Biochemist: The target is the halobacterial output domain-containing protein from Haloarculaceae, possibly just one domain of it. The binder is an antibody Fv, with heavy (HC) and light (LC) chains each numbered sequentially.

Target: MHTAPDASSTTPDLSTTLEKTDSVAETVVRAVAAVEDDPIEALPPLTTAVDPDALAALFGSETVGHVSFTYYGHTVVVSSSDDIAVY

Starting design: VH: QVQLQESGPGLVQPSQSLSITCTVSGFELKYPIDHWVRQSPGKGLEWLGVIFNHGDTNYNAAFISRLSISKDNSKSQVFFKMNSLQTNDTAIYFCVRRDNGVYESDYWGQGTLVTVSA VL: DVLMTQTPLSLPVSLGDQASISCRSSQTLLYLSGITYLEWYLQKPGQSPKLLIYKASNRASGVPDRFSGSGSGTDFTLKISRVEAADLGVYYCFQRMYASPTFGGGTKLEIK

Structure prediction before any mutation:
């Protein structure tokens, strides 16, 4: 079990897998916008909520783990296995 | 038109807390975001924090230990609280509402002067 | 924090002149979508700041077309093609791309 440590919930509002051609940041923003049914333009940039270097480090060679952060009122978990969950 | 009005204490003694209420009137914005800015001669304009439509907040790192923003949508009010004021917190405090929907626009209150003096 | 450096600090002009104000950020304001999170504000004497330009180059509602913003990355410019008395005041650049949004120090546009 490598996803968010949420004692009150085991089901995210949205789960997706990072596709080869998509950036992690764009995928997270689209996922959260979709959960809120807001246009992407209404959301703050992801760089207000997470250091982009931390996300990049997660996908460095042989790294296993995840990054969890709060963005636009949601807990977001990004794993090294390319899974993105929005709670 | 959207209008904002700040209501604050005017004079505060050092070490005390500041509370300001922002009352918002006019037509409703689809995706309102409320943030706070202050202006002082020594530091110019400083962004302090934001409360998003759904109630989540983000604070300027320099103020995060003493700042709290909340709101009451039923009263169309946004609340700003800052603890442990010192004389260098003397400033004009503004509430600001943004509309990030179809177009970018913002609406500023007239500001309220807060003086921190022994 | 992202440092926002404006030049000049004071810009004396005659009415009808073109004016140009520079803003430089210590980190890129170009977001992954191609959006640049750079804004310009005007504060007239005795008034609250008003948004002039958002996303580096878009005019806010009601802002005349003699105002134009340009730049990307870290270097930005606000131009006023024909300065009017109503344009006098202090201009601020502002970034809202990072966790703590920051203003520039301001540029005072004043009569020569």
């Amino acid at each position: 079990m490598h996803t968010a440590p949420d004692a009150s919930s085991t089901t995210p509002d949205l789960s997706t897998t990072l596709e080869k051609t998509d950036s992690v940041a764009e995928t997270v923003v689209r996922a959260v916008a979709a959960v809120e049914d807001d246009p992407i333009e209404a959301l703050p940039p992801l760089t207000t909520a997470v250091d982009p270097d931390a996300l990049a480090a997660l996908f460095g060679s042989e790294t296993v783990g995840h990054v969890s952060f709060t963005y636009y009122g949601h807990t977001v978990v990004v794993s090294s296995s390319d899974d993105i969950a929005v709670y | 038109q959207v209008q904002l009005q700040e209501s604050g204490p005017g004079l505060v003694q050092p070490s005390q807390s500041l509370s300001i209420t922002c009352t918002v009137s006019g037509f409703e914005l689809k995706y309102p975001i409320d943030h706070w800015v202050r202006q002082s001669p020594g530091k110019g304009l400083e962004w302090l924090g934001v409360i998003f439509n759904h109630g989540d907040t983000n604070y300027n790192a320099a103020f995060i230990s003493r700042l709290s923003i909340s709101k009451d949508n039923s009263k169309s009010q946004v609340f700003f609280k800052m603890n442990s004021l010192q004389t260098n917190d003397t400033a004009i405090y503004f509430c600001v509402r943004r509309d990030n929907g179809v177009y970018e626009s913002d609406y500023w209150g007239q500001g309220t002067l807060v003086t921190v003096s022994a | 924090d992202v440092l926002m450096t404006q030049t000049p600090l004071s810009l004396p002009v005659s009415l009808g002149d073109q004016a140009s104000i520079s803003c430089r950020s210590s980190q890129t304001l170009l977001y992954l979508s191609g959006i640049t999170y750079l804004e310009w504000y005007l504060q007239k004497p005795g008034q609250s700041p008003k948004l002039l330009i958002y996303k580096a180059s878009n005019r806010a509602s009601g802002v005349p077309d003699r105002f134009s913003g340009s730049g990307s990355g870290t270097d930005f410019t606000l131009k006023i093609s024909r300065v009017e008395a109503a344009d006098l005041g202090v201009y601020y650049c502002f970034q809202r791309m990072y966790a703590s949004p920051t203003f520039g120090g301001g540029t005072k546009l004043e009569i020569k």

How does it sit?

Structural biologist: All structures and binding outcomes here are computed, and none is measured. HC Y31 and N100 meet the target around A42, while HC F52, H54 and D56 gather around its Y72–G73 loop. LC Y31 and Y37 rest on target P45, LC M97 holds T47, and LC L32 reaches helical A25.

Biochemist: Round one is HC N53K/LC L32F. The asparagine has no lasting target contact, and the leucine touches A25. Should I prioritize it?

Structural biologist: Yes, predicted binding rises sharply, making this the running best. HC K53 forms salt bridges with target E36 and D38 and leans on Y72, which HC H54 leaves. LC F32 spreads across target A25, E26 and V29. Charge pairing and broader helix coverage could both help, but this round cannot separate them.

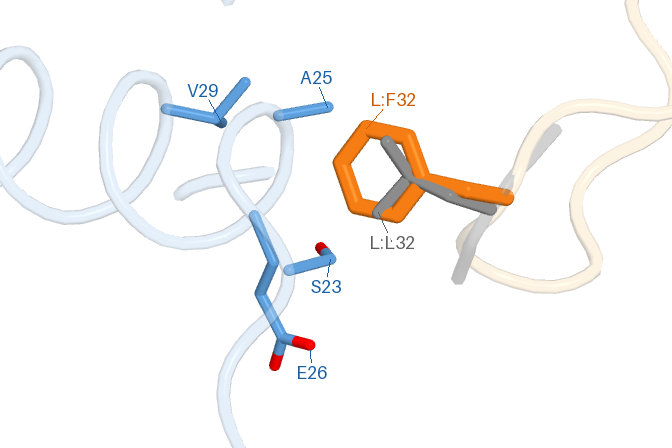
LC L32F beside target A25, E26 and V29, with the old side chain gray, the new one orange and target residues blue. Here and below, any dashes link polar atoms that lie close in one sampled model; a bond that most other predictions lack is treated as absent in the text.

Biochemist: Next is HC N100D with LC Y31D/R96T. HC N100 grazes target E41 and A42, and LC R96 grazes P45 and T48. LC Y31 covers P45 and hydrogen-bonds to the L46 backbone. Is this a better binder?

Structural biologist: No, it is predicted to be far poorer, with no reliable placement on the target. Adding carboxylates and removing an arginine plausibly repels this acidic surface, and the ring over target P45 is gone too.

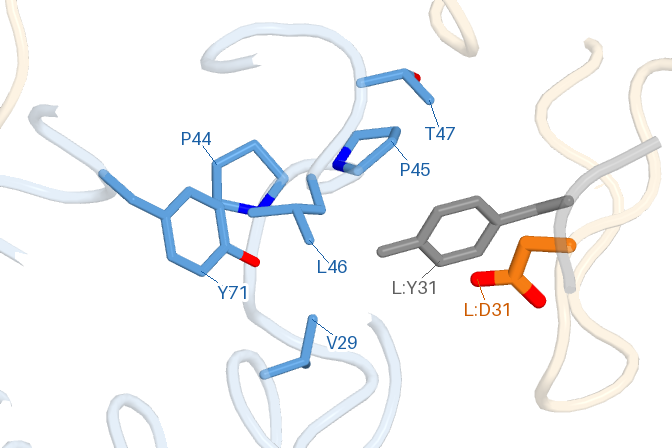
LC Y31D with target P44, P45, L46 and T47.

Biochemist: Take HC N100W alone, replacing that light touch on target E41 and A42. How does it compare with the running best?

Structural biologist: It is predicted to bind more tightly and is carried forward. The tryptophan lies against target P44 and P45, and HC V102 gains E41 and A42, although HC Y31 loses P39. Proline rings make good partners for an aromatic face, which may explain the gain.

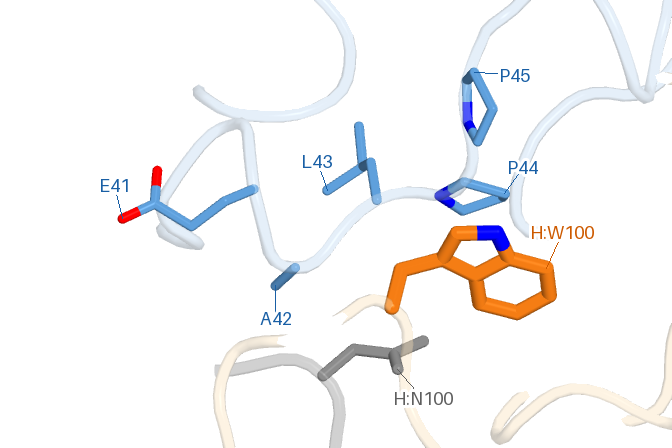
HC N100W with target E41, A42, P44 and P45.

Biochemist: Now HC H54M with LC M97Y/Y98T. The histidine hydrogen-bonds to target E36 and touches G73. LC M97 bonds to T47 through its backbone, and LC Y98 rests against T47. Would this hold more firmly?

Structural biologist: No, less firmly in the prediction. LC Y97 keeps the backbone bond, but LC T98 only skims the target. HC M54 touches target E36 and Y72 without the hydrogen bond, HC F52 loses Y72, and HC K53 loses its salt bridges. The weakened polar network is one possible cause.

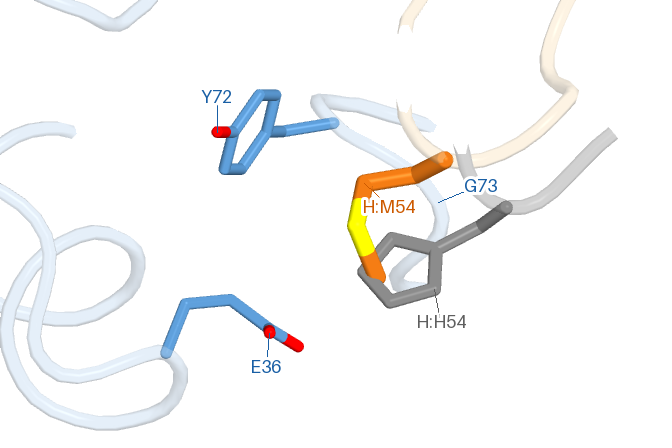
HC H54M with target E36, Y72 and G73.

Biochemist: HC F52Y adds a hydroxyl to the ring contacting target P44 and Y72. Is binding up, down or flat?

Structural biologist: Down, as modelled. The tyrosine keeps target P44 but loses Y72, and HC V102 loses E41, though HC Y31 regains P39. The hydroxyl may be awkward to accommodate in this largely nonpolar spot.

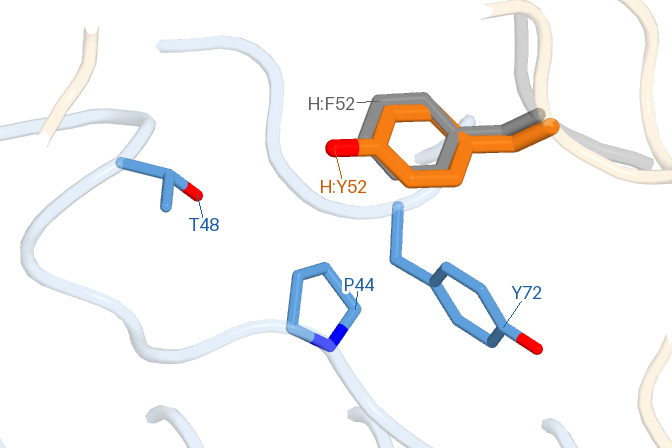
HC F52Y with target P44, T48 and Y72.

Biochemist: HC N58 hydrogen-bonds to the backbone of target T48. Is HC N58D worth prioritizing?

Structural biologist: No, predicted binding falls. The aspartate only brushes target T48, and the bond disappears. Asparagine's amide can donate a hydrogen bond to a backbone carbonyl and a carboxylate cannot, which probably matters here.

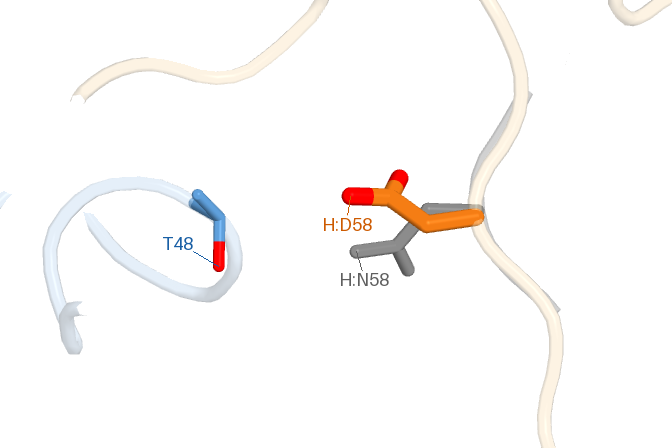
HC N58D beside target T48.

Biochemist: What about HC Y31M/LC Y37F? The HC tyrosine touches target A42, and the LC tyrosine touches P45. Does that make a better binder?

Structural biologist: No, a poorer one by prediction. HC M31 contacts target D38 instead, while LC F37 stays on P45. HC W100 gains target L43, and HC H54 loses G73. These modest shifts don't clearly explain the decline.

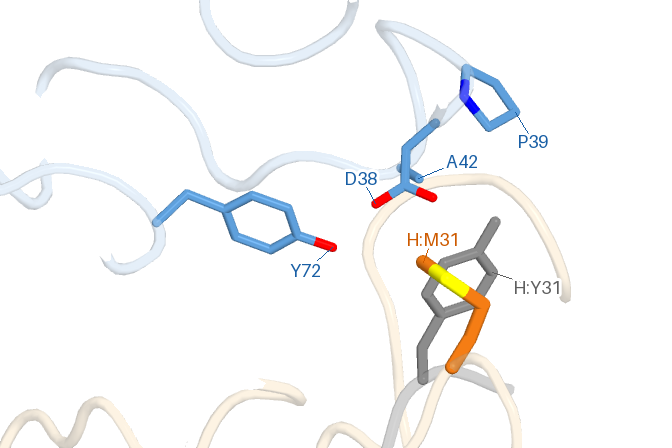
HC Y31M with target D38, P39 and A42.

Biochemist: Then HC Y31H/G101E with LC F32I. HC Y31 meets target A42, the glycine has no regular partner, and LC F32 spans A25, E26 and V29. Describe this variant against the running best.

Structural biologist: It is expected to bind much more weakly. LC I32 loses target V29, HC H31 only skims D38 and Y72, and HC E101 finds no partner. Reduced helix coverage and extra negative charge are both suspects.

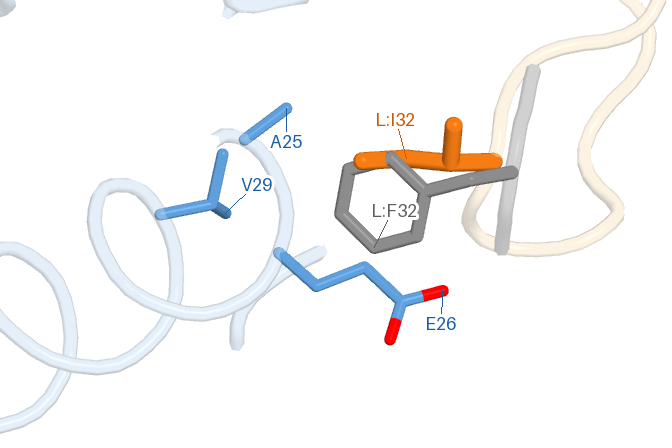
LC F32I with target A25, E26 and V29.

Biochemist: Consider HC D56W with LC F32D/Y37F. The aspartate hydrogen-bonds to the backbone of target G73, LC F32 covers the helix, and LC Y37 touches P45. Would the grip be firmer?

Structural biologist: No, the predicted grip is far weaker, and no dependable binding arrangement emerges. Tryptophan may crowd the target's loop, while LC D32 would put negative charge near target E26. Neither effect is isolated.

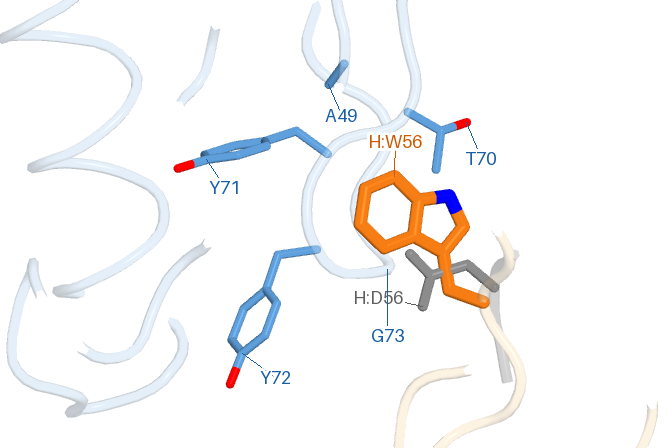
HC D56W, laid onto the earlier design's pose, with target Y71, Y72 and G73.

Biochemist: LC F32L alone restores the starting residue where the ring spans target A25, E26 and V29. Up, down or flat?

Structural biologist: Far down, in the prediction. Leucine keeps only target A25, and HC H54 loses G73. This isolates the phenylalanine's value and suggests it contributed to round one's gain, perhaps because a broad, flat ring fits the helix better than a branched chain.

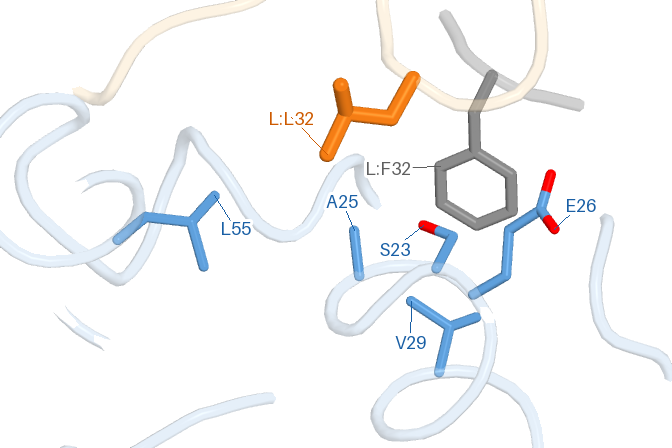
LC F32L with target A25, E26, V29 and L55.

Biochemist: Now HC F52Y/V102H with LC F32L. HC F52 contacts target P44 and Y72, HC V102 contacts E41 and A42, and LC F32 lies along the helix. Should I prioritize this combination?

Structural biologist: No, predicted binding falls steeply. HC Y52 again loses target Y72, HC H102 makes no lasting contact, and HC W100 leaves the prolines. LC L32 does reach target A25, E26 and V29 here, so reach alone may not suffice. Both HC F52Y and LC F32L are unfavorable singly, leaving the histidine's share unknown.

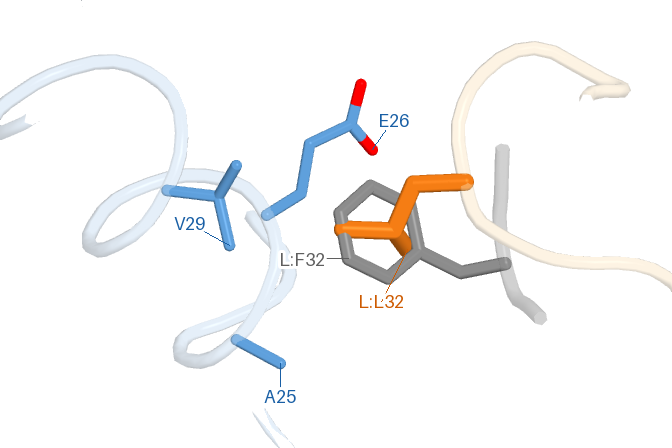
LC F32L with target A25, E26 and V29.

Biochemist: Next, HC Y31H/LC Y31F. The HC tyrosine touches target A42, while the LC one covers P45 and bonds to the L46 backbone. Is it the better binder?

Structural biologist: No, it is predicted to be poorer. LC F31 contacts target V29, P45 and L46 but lacks the hydroxyl for that bond, and HC H31 has no consistent partner. Either loss could be responsible.

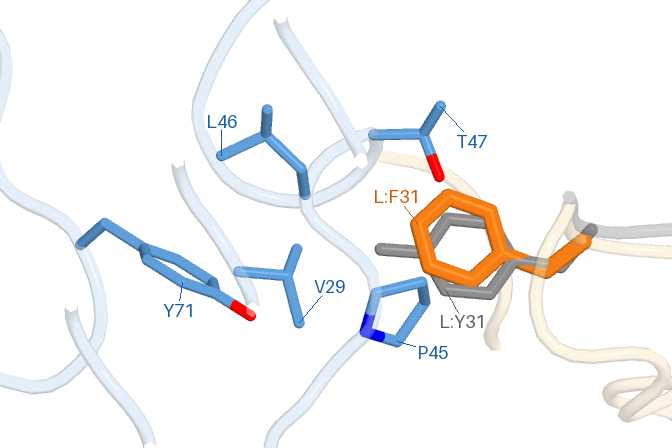
LC Y31F with target V29, P45 and L46.

Biochemist: LC A99 sits at the fringe of target T47 and T48. How does LC A99S compare?

Structural biologist: It is predicted to bind about as well as the running best, which stays in place. Serine settles against target T48 without a new hydrogen bond, so the small addition seems to offer little.

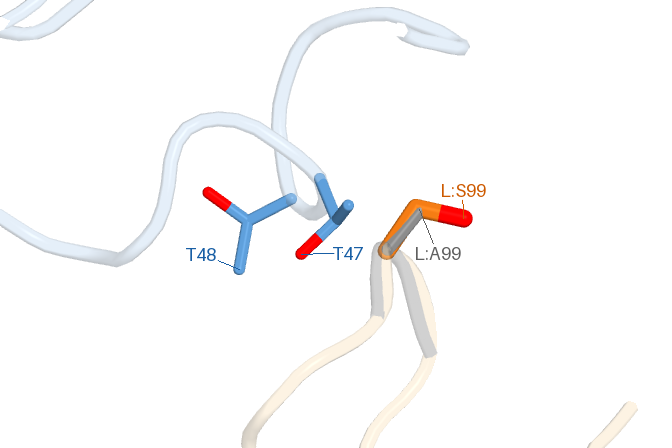
LC A99S with target T47 and T48.

Biochemist: Take HC K30Y/H54N with LC A99Y. The lysine has no stable target contact, the histidine bonds to E36 and touches G73, and the alanine grazes T47 and T48. Would it hold more firmly?

Structural biologist: No, less firmly as computed. HC N54 bonds to target E36 and the Y72 backbone, LC Y99 meets T48, and HC Y30 stays unengaged. However, HC K53 loses its E36 bridge and Y72 contact. That disturbance, or removing a positive charge, may outweigh the additions.

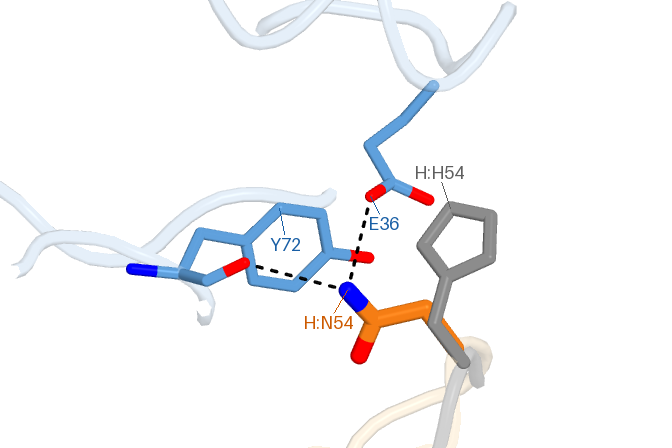
HC H54N with target E36 and Y72, the old binder laid onto the new pose.

Biochemist: Now HC Y31H/W100N with LC P101H. The tyrosine touches target A42, the tryptophan covers P44 and P45, and the proline has no lasting contact. Up, down or flat?

Structural biologist: Up, by prediction, and this becomes the running best. HC H31 hydrogen-bonds to target D38, HC N100 touches A42, and LC H101 brushes T48. HC H54 and D56 gain target Y72, the aspartate bonding to its backbone, while HC K53 loses its salt bridges. The rearranged polar contacts may explain the gain, but no single mutation earns credit: HC Y31H also appears in weaker variants, and HC W100N reverses an earlier improvement.

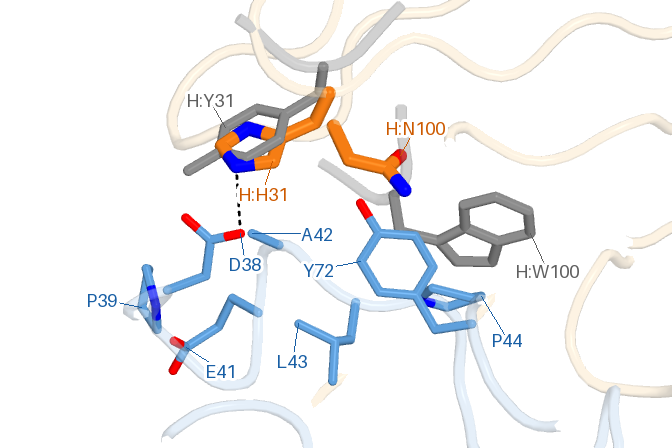
HC W100N and Y31H with target D38, A42, P44 and Y72.

Biochemist: On that design, consider HC K53L with LC F32E/Y37N. They replace contacts with target Y72, with E26 and V29, and with P45, respectively. Should I prioritize it?

Structural biologist: No, predicted binding drops sharply, and the complex cannot be modelled with confidence. Losing aromatic rings and a positive charge while putting glutamate near target E26 probably spoils both shape and charge matching.

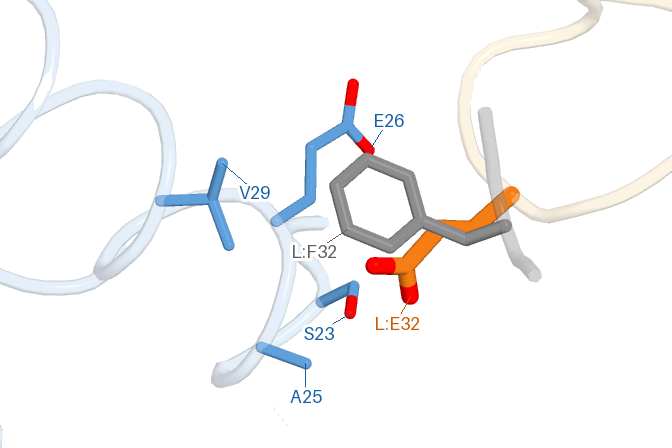
LC F32E with target A25, E26 and V29.

Biochemist: And HC N100Y with LC F32A/Y98F? The asparagine touches target A42, the phenylalanine E26 and V29, and the tyrosine T47. Is that a better binder?

Structural biologist: No, it is predicted to be far poorer, with its position on the target uncertain. Stripping the ring from LC 32 is a likely contributor, since even leucine is costly there, but the other mutations are not tested separately.

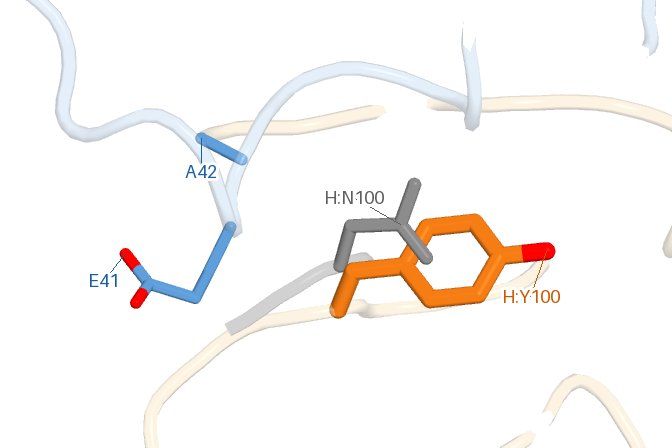
HC N100Y, laid onto the earlier design's pose, with target E41 and A42.

Biochemist: Which design is best overall?

Structural biologist: The one from round fifteen, carrying HC Y31H/N53K and LC L32F/P101H relative to the start. Its predicted binding is far better, and its interface is confidently modelled.

Final design: VH: QVQLQESGPGLVQPSQSLSITCTVSGFELKHPIDHWVRQSPGKGLEWLGVIFKHGDTNYNAAFISRLSISKDNSKSQVFFKMNSLQTNDTAIYFCVRRDNGVYESDYWGQGTLVTVSA VL: DVLMTQTPLSLPVSLGDQASISCRSSQTLLYFSGITYLEWYLQKPGQSPKLLIYKASNRASGVPDRFSGSGSGTDFTLKISRVEAADLGVYYCFQRMYASHTFGGGTKLEIK

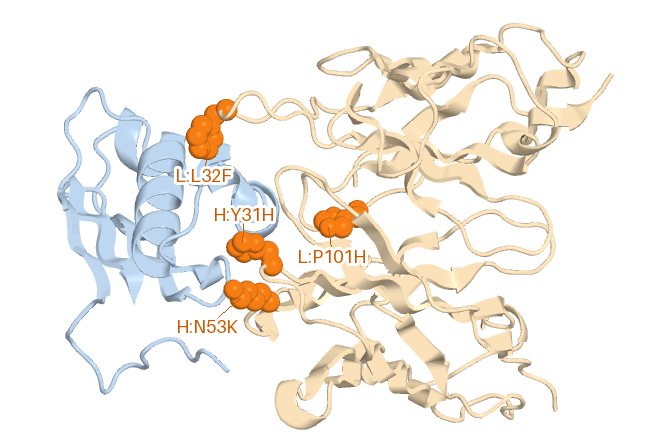
The whole final complex, with the target pale blue, the binder pale orange and side chains differing from the start as orange spheres.

Biochemist: So what does this target want from a binder?

Structural biologist: The predictions favor aromatic rings on its nonpolar patches, with hydrogen bonds around them. The clearest preferences are phenylalanine at LC 32 against the target's E26–V29 helix, phenylalanine at HC 52 by P44, and asparagine at HC 58 for the T48 backbone.

With less direct evidence, they favor tyrosines at LC 31 and 37 over target P45, and LC M97 and Y98 at T47. Histidines at HC 31 and 54 bond to target D38 and E36, while HC K53 and D56 engage the Y72 loop. HC 100 appears to depend on context, with tryptophan helping in one design and asparagine present in the best.

The predictions disfavor shrinking LC 32 or adding a hydroxyl at HC 52. Every variant introducing an acidic side chain is also predicted to bind worse, though mostly alongside other mutations, so avoid adding negative charge against this acidic face.